# Substitutions in a nanobody against a Serratia phage-related protein

The starting design is a 119-residue nanobody (VHH) that sits across the strands of its target, a phage-related protein from Serratia, using all three CDR loops.

Target sequence: MILNINKAVNTLLSNFSISTTPLAQGQGLNERLFCEGTTSEQSYANMNLRPQGNYSIDFVLVNGTEKDKNSFMIRFSEIIEYFQVEVPHVFRNDFIIVDWIISNQDTHQDKTTGTCTGVFTLNISVIAK

Starting design: EVQLVESGGGLVKPGGSLRLSCAASGFSLGWYAMAWFRQAPGKEREFVSKIRILGRTKYADSVKGRFTISRDNAKNSLYLQMNSLRAEDTAVYYCARYDYLRDGRPDIWGQGTLVTVSS

Modelled complex:
């Protein structure tokens, strides 16, 4: 089950075409969207022992070149809206979706560097097909 | 100016406990992945523990169950609680910050604090 969760997460991220490959020493990416971590637990449907996977998946958006937090907030909102639309489409390829929500949305701008960071969590409960 | 300052190192007997602190300045610690590394004499610097923005932790196998990483975002500080200390834990311990825009390595280091585990 976790391998198919990682596949779905990678599919969501690949649709942004955002690379995390480091450049030369002292250079960084202008923007990065990535999964910071996944917490999982498993429960069973009472009648047929069909396992339900409950996942909490943390995402981070970082922009190192955007100095205007308002422009970052627009970008962050666009990404949230993309996930709102695409999560059910991507996950239903391998799963029956029981429930899902995007939560824990927050943003920050580093006062010294101007770097903007946004976080959100996808909570999703699924049964394997 | 971005700075990390470790404290709390010292001499402790085997089986004892010690709590390291790392004070961050010039940035909000809770918005970065933060880590502890250590370097024993004659050895390369090695990973000890990491805490990520949303609180997920990772530990080197050699310290799992004995060490606990934590942070206090209000005090802008990172901590390492070290229990059941062994002679092999003797090292200079470093606090480090990761740069999410550059994969795989810390960009800011503290000066280190010495931990000696000896009878």

CDR1 lays W31 against the target strands bearing H108 and V119. CDR2 meets the acidic target residues E36 and D58, and CDR3 reaches target R32, F34 and V62. Numbering is sequential along each chain, and residues belong to the binder unless marked as the target's.

All structures and binding outcomes here are computed predictions, not measurements. Each variant is built from and compared with the template, the best design so far.

## G26H/W31V

In CDR1, the G26 backbone hydrogen-bonds to target T112, and W31 rests against target D106, T107, H108, T117 and V119. Think of G26H/W31V as a large downgrade to predicted binding. The variant has no reliable placement, so its contacts cannot be read. Valine probably cannot cover the surface that tryptophan does, but either substitution could be responsible, and neither is kept.

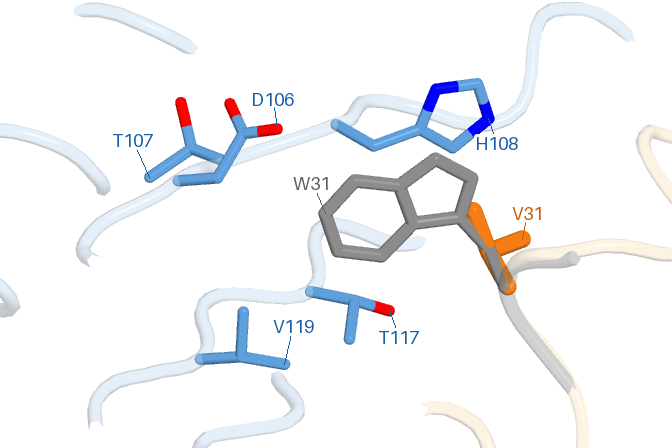
W31V overlaid on the starting pose, with the old side chain gray, the new one orange, and target D106, T107, H108, T117 and V119 blue. Dashes in these pictures mark polar contacts in a single prediction; the text follows the consensus of the predictions, so the two can differ.

## L54F/R102L

L54 in CDR2 touches target D58 and V119, while R102 in CDR3 has no stable partner. Engineered into the template, L54F/R102L tightens predicted binding, and the variant becomes the new template. F54 keeps leucine's contacts, extends to target E36 and V60, and gains a backbone hydrogen bond to target E36. L102 makes no lasting contact, so the broader aromatic side chain is the likelier contributor, though it is not tested alone.

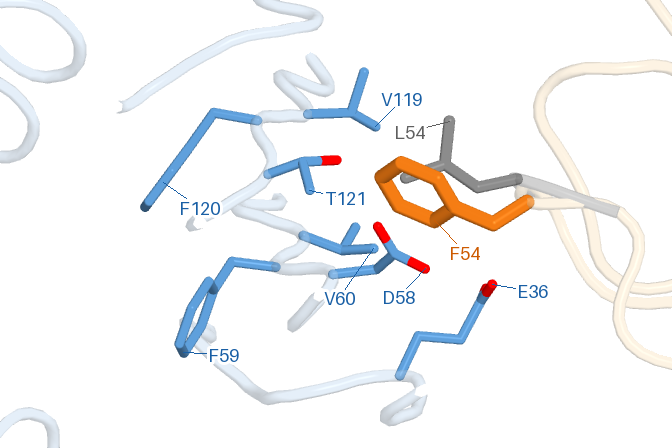
L54F beside target E36, D58, V60 and V119.

## Y32N

Y32 in CDR1 hydrogen-bonds to target D110. The computed verdict on Y32N is inconsequential, and the template keeps tyrosine. N32 has no stable contact, while V2 now touches target T112. The lost bond may be worth little, as is common where water competes for polar groups.

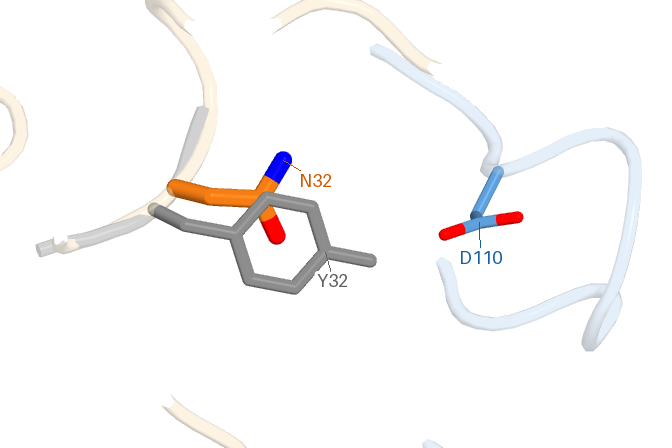
Y32N beside target D110.

## S28G/F54V/L102P

S28 in CDR1 grazes target H108, F54 covers target E36, D58, V60 and V119, and L102 has no stable partner. With S28G/F54V/L102P included, the binder is expected to fall far short of the template. The pose shifts, V54 reaches only target D58 and V119, and R56 loses contacts with target G37 and T38. G28 has no lasting contact, and P102 touches target R32. Losing the ring is a plausible cause, although glycine and proline may also reshape their loops.

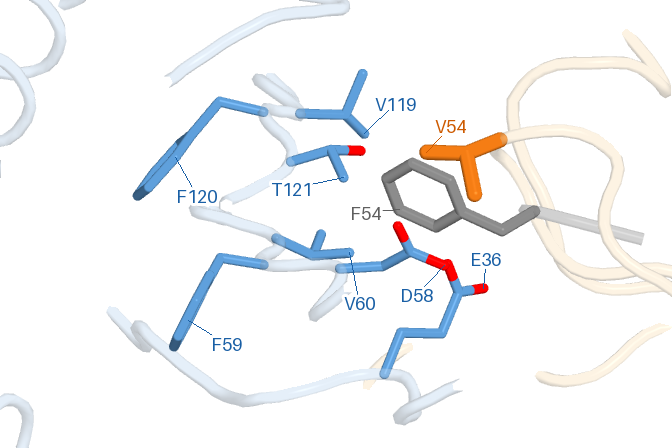
F54V beside target E36, D58, V60 and V119.

## R52S/F54L/Y98L

R52 in CDR2 lies against target E36 and bonds to its backbone, F54 spans target E36, D58, V60 and V119, and Y98 in CDR3 has no stable contact. Evaluated computationally, R52S/F54L/Y98L hurts binding and is dropped. S52 still hydrogen-bonds to target E36, but L54 loses its backbone bond and retreats to target D58 and V119. That retreat may explain the decline, though the three effects cannot be separated.

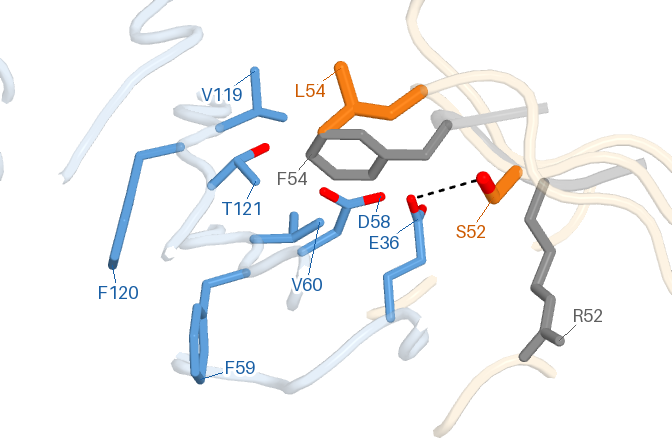
F54L and R52S beside target E36, D58, V60 and V119.

## Y100M

Y100 in CDR3 touches target F34 and V62, hydrogen-bonds to target E36, and bonds through its backbone to target R32. With the template as the baseline, Y100M raises predicted affinity and is carried forward. M100 retains the backbone bond and the contact with target V62 but gains no partner, so the contacts do not explain the improvement. A flexible, nonpolar side chain may simply settle more easily here.

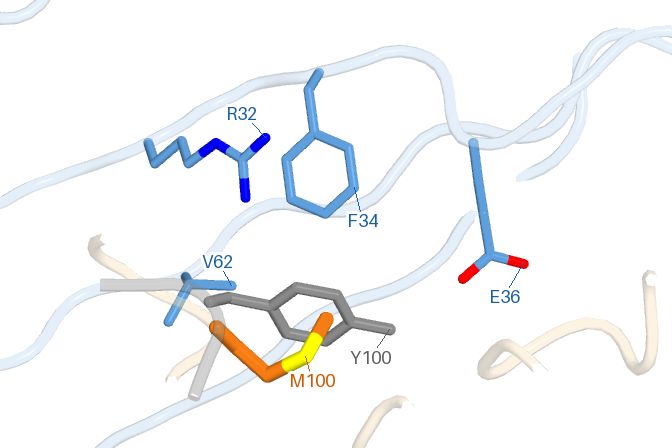
Y100M beside target R32, F34, E36 and V62.

## R56E

R56 in CDR2 forms a salt bridge with target D58 and hydrogen-bonds to target T39 and the backbone of target G37 and T38. Think of R56E as a severe downgrade to modelled binding. E56 loses all these bonds and only brushes target E36 and G37. Glutamate cannot replace arginine as a hydrogen-bond donor, and this acidic patch probably repels it. Arginine stays.

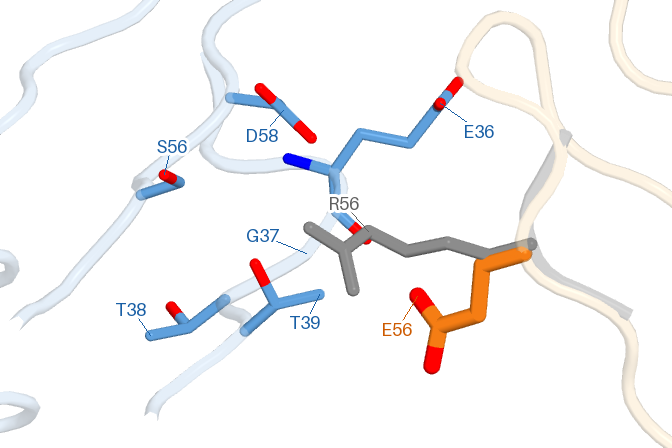
R56E beside target E36, G37, T38, T39 and D58.

## R56K/L101G

R56 holds target G37, T38, T39 and D58, while L101 in CDR3 lies against target N30, E31 and V62. Built into the template, R56K/L101G greatly loosens predicted binding. K56 keeps the salt bridge and the bond to target T39 but not those to the target backbone. G101 only skims target R32, and M100 loses its bond to that residue. Charge alone may be insufficient at position 56, but removing the leucine could matter as much.

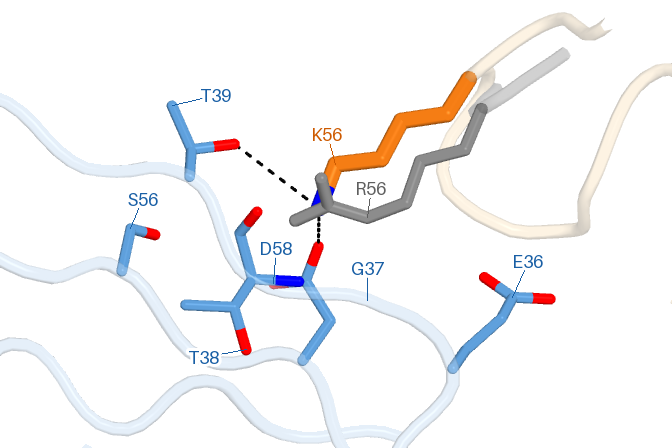
R56K beside target G37, T38, T39 and D58.

## R52G/G104I

R52 contacts target E36 and bonds to its backbone, whereas G104 in CDR3 has no stable partner. The predicted verdict on R52G/G104I is neutral, and the template is unchanged. G52 hardly reaches target E36, R56 now leans against that residue, and I104 makes no lasting contact. R52 appears dispensable, perhaps because R56 partly takes its place.

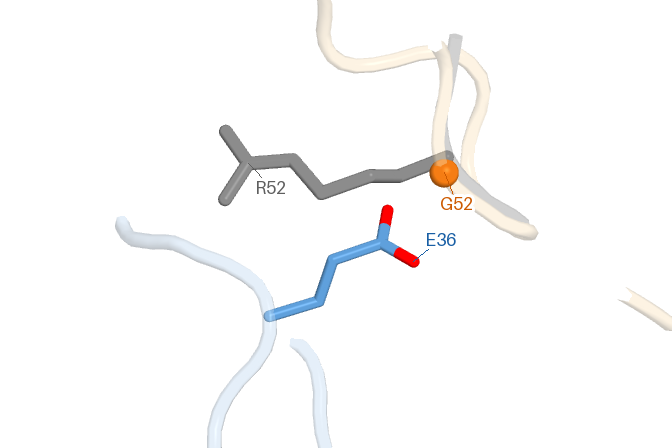
R52G beside target E36.

## S28T/R52G/R105P

S28 grazes target H108, R52 bonds to the backbone of target E36, and R105 in CDR3 has no stable contact. As long as S28T/R52G/R105P is included, the binder is predicted to outbind the template, and all three substitutions are carried forward. T28 sits against target H108, R56 again meets target E36 as G52 all but leaves it, and L101 trades target E31 for G64. Threonine's extra methyl group may improve packing and proline may stiffen CDR3, but neither effect is isolated.

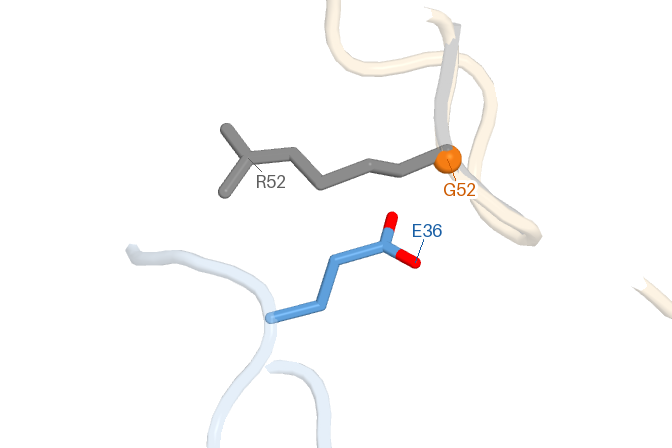
R52G with target E36.

## T28S/G52A/F54E

T28 rests on target H108, G52 brushes target E36, and F54 covers target E36, D58, F59, V60 and V119. On evaluation, T28S/G52A/F54E badly hurts predicted binding. S28 keeps only a faint contact, A52 meets target E36, and E54 places a negative charge close to target E36 and D58. Repulsion and lost aromatic packing are the likeliest causes, though the other substitutions may contribute.

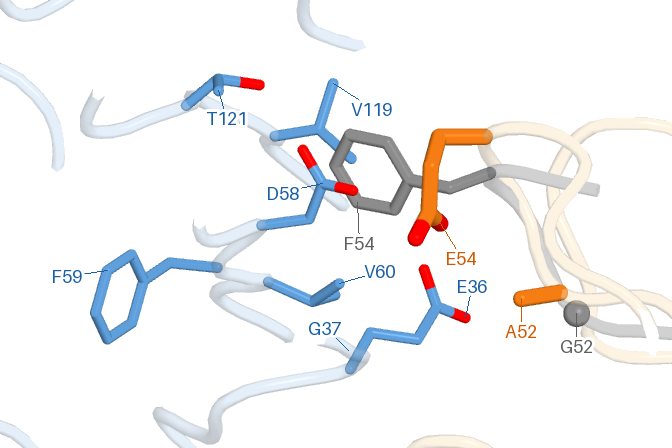
F54E and G52A beside target E36, D58, V60 and V119.

## W31M

W31 spans target D106, T107, H108, T117 and V119. Relative to the template, W31M sharply lowers computed affinity. M31 touches only target H108 and D110, and T28 loses its hold on target H108. This single substitution suggests that hydrophobicity is not enough here, and that the broad, flat indole ring is needed to bridge the two strands.

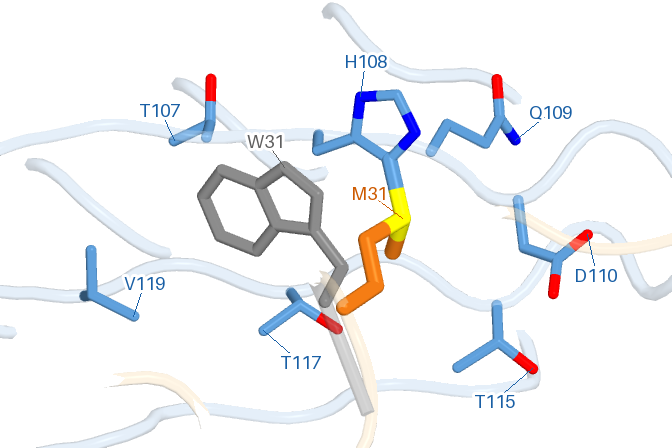
W31M beside target T107, H108, D110, T117 and V119.

## G52N

G52 makes only glancing contact with target E36. Think of G52N as a major downgrade to expected binding. N52 presses against target E36, but I53 and F54 both lose their backbone bonds to it, and I53 leaves target V60. Size alone is an unlikely cause, since earlier templates accommodate arginine. Asparagine may instead favor a loop shape that misaligns the neighboring backbone.

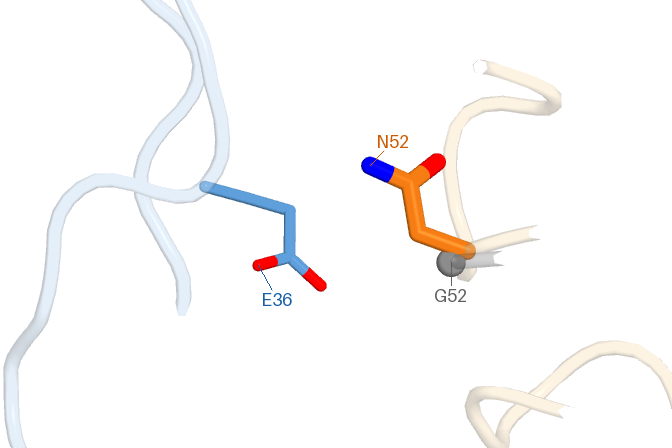
G52N beside target E36.

## I53K/F54H

I53 and F54 both touch target V60 and bond through their backbones to target E36, and F54 also covers target D58, F59 and V119. Introduced into the template, I53K/F54H markedly loosens modelled binding. No dependable pose emerges, so the new contacts are unknown. A charged residue and a more polar ring probably suit the target's valines poorly, but their effects cannot be told apart.

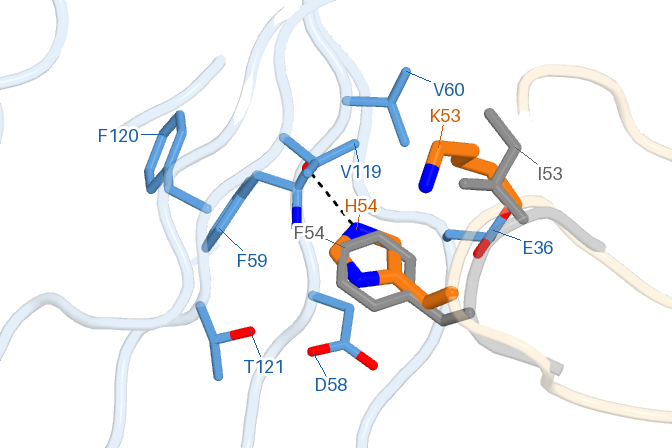
F54H and I53K with target E36, D58, V60 and V119.

## W31F/F54L

W31 covers the patch around target H108, F54 covers that around target V60, and both touch target V119. The computed verdict on W31F/F54L is strongly detrimental. F31 reaches only target H108 and D110, as methionine does. L54 keeps its backbone bond but lies against only target D58 and V119. Both side chains cover less surface, which suggests that neither a smaller ring at 31 nor an aliphatic group at 54 is a full replacement.

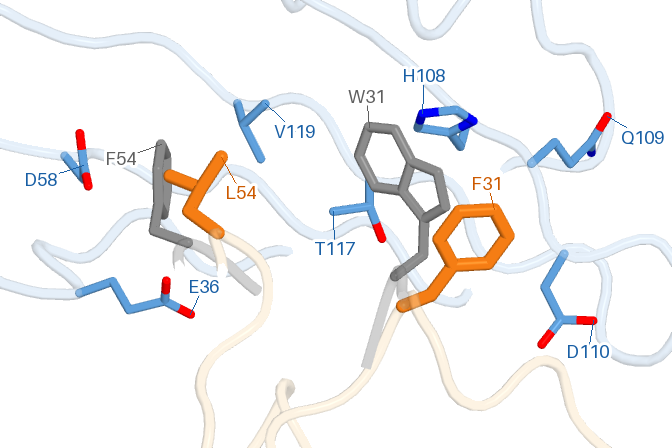
F54L and W31F beside target E36, D58, H108, D110 and V119.

## G26K/F54I

G26 bonds through its backbone to target T112, and F54 lies across target E36, D58, F59, V60 and V119. With G26K/F54I included, the binder is expected to underperform the template. Both new residues keep their backbone bonds, but I54 misses target F59 and V60. I53 also leaves target V60, and L102 loses a backbone bond that it makes to target R32 in the template. Reduced CDR2 packing is a plausible cause, although a cost from lysine is not excluded.

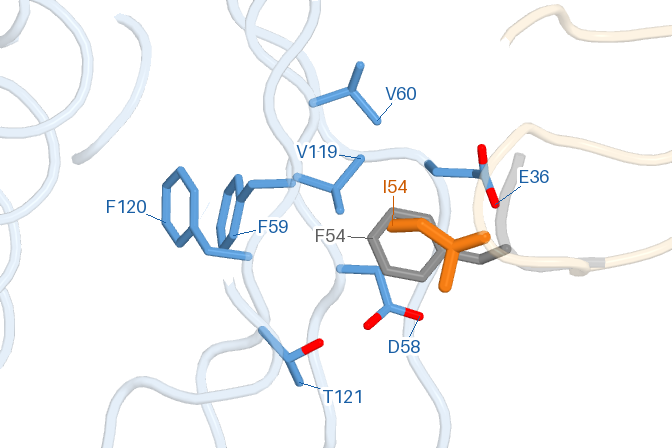
F54I beside target E36, D58, F59, V60 and V119.

## F54L/M100Y

This pair restores two starting residues, replacing F54 on the patch around target V60 and M100, which in this template touches target F34 and V62. Evaluated in the model, F54L/M100Y hurts binding and is not kept. L54 contacts only target D58 and V119, while Y100 regains its hydrogen bond to target E36. The result agrees with the earlier gains at these positions and suggests that the restored bond does not offset a poorer fit.

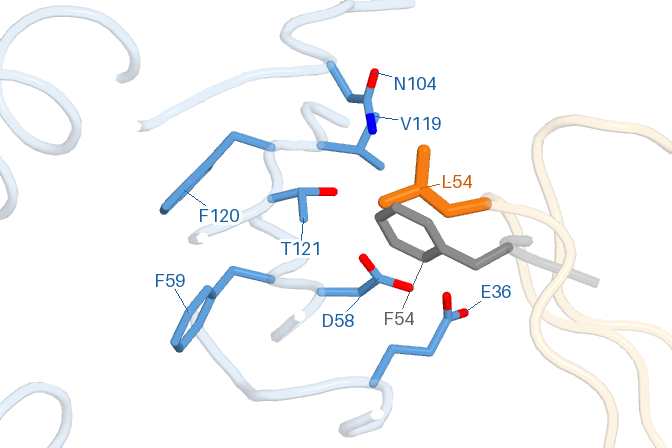
F54L beside target E36, D58, F59 and V119.

## S28T/R52G/L54F/Y100M/R102L/R105P

The best design overall carries these six substitutions. It is predicted to bind far better than the starting design, and its interface is modelled with confidence.

Final design: EVQLVESGGGLVKPGGSLRLSCAASGFTLGWYAMAWFRQAPGKEREFVSKIGIFGRTKYADSVKGRFTISRDNAKNSLYLQMNSLRAEDTAVYYCARYDMLLDGPPDIWGQGTLVTVSS

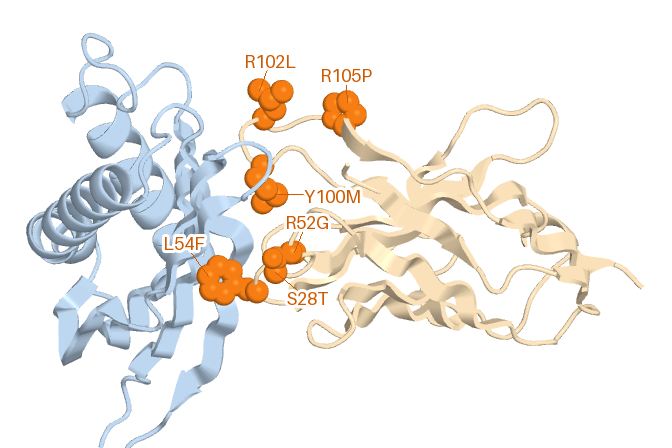
The final complex, with the target pale blue, the binder pale orange, and side chains that differ from the start as orange spheres.

## What the target wants from a binder

The predictions favor an interface carried by two aromatic side chains and an arginine. W31 bridges the strands bearing target H108 and V119, and R56 pairs with target D58 while donating hydrogen bonds to target G37, T38 and T39. Single substitutions support both. F54 covers target E36, D58, F59, V60 and V119. It is never changed alone, but every variant that replaces it is predicted to bind less well.

Around these anchors, the favored design has nonpolar side chains at I53, M100 and L101, over target V60 and V62, with methionine preferred to tyrosine at 100. T28 rests on target H108, and D103 forms a salt bridge with target R32 whose importance is untested. Position 52 accepts glycine or arginine, and the Y32 hydrogen bond appears expendable.

The predictions argue against acidic residues at 54 or 56, smaller side chains at 31 or 54, and asparagine at 52, which costs CDR2 its backbone bonds to target E36. On the weaker evidence of combined substitutions, they also disfavor lysine at 53 or 56 and glycine at 101.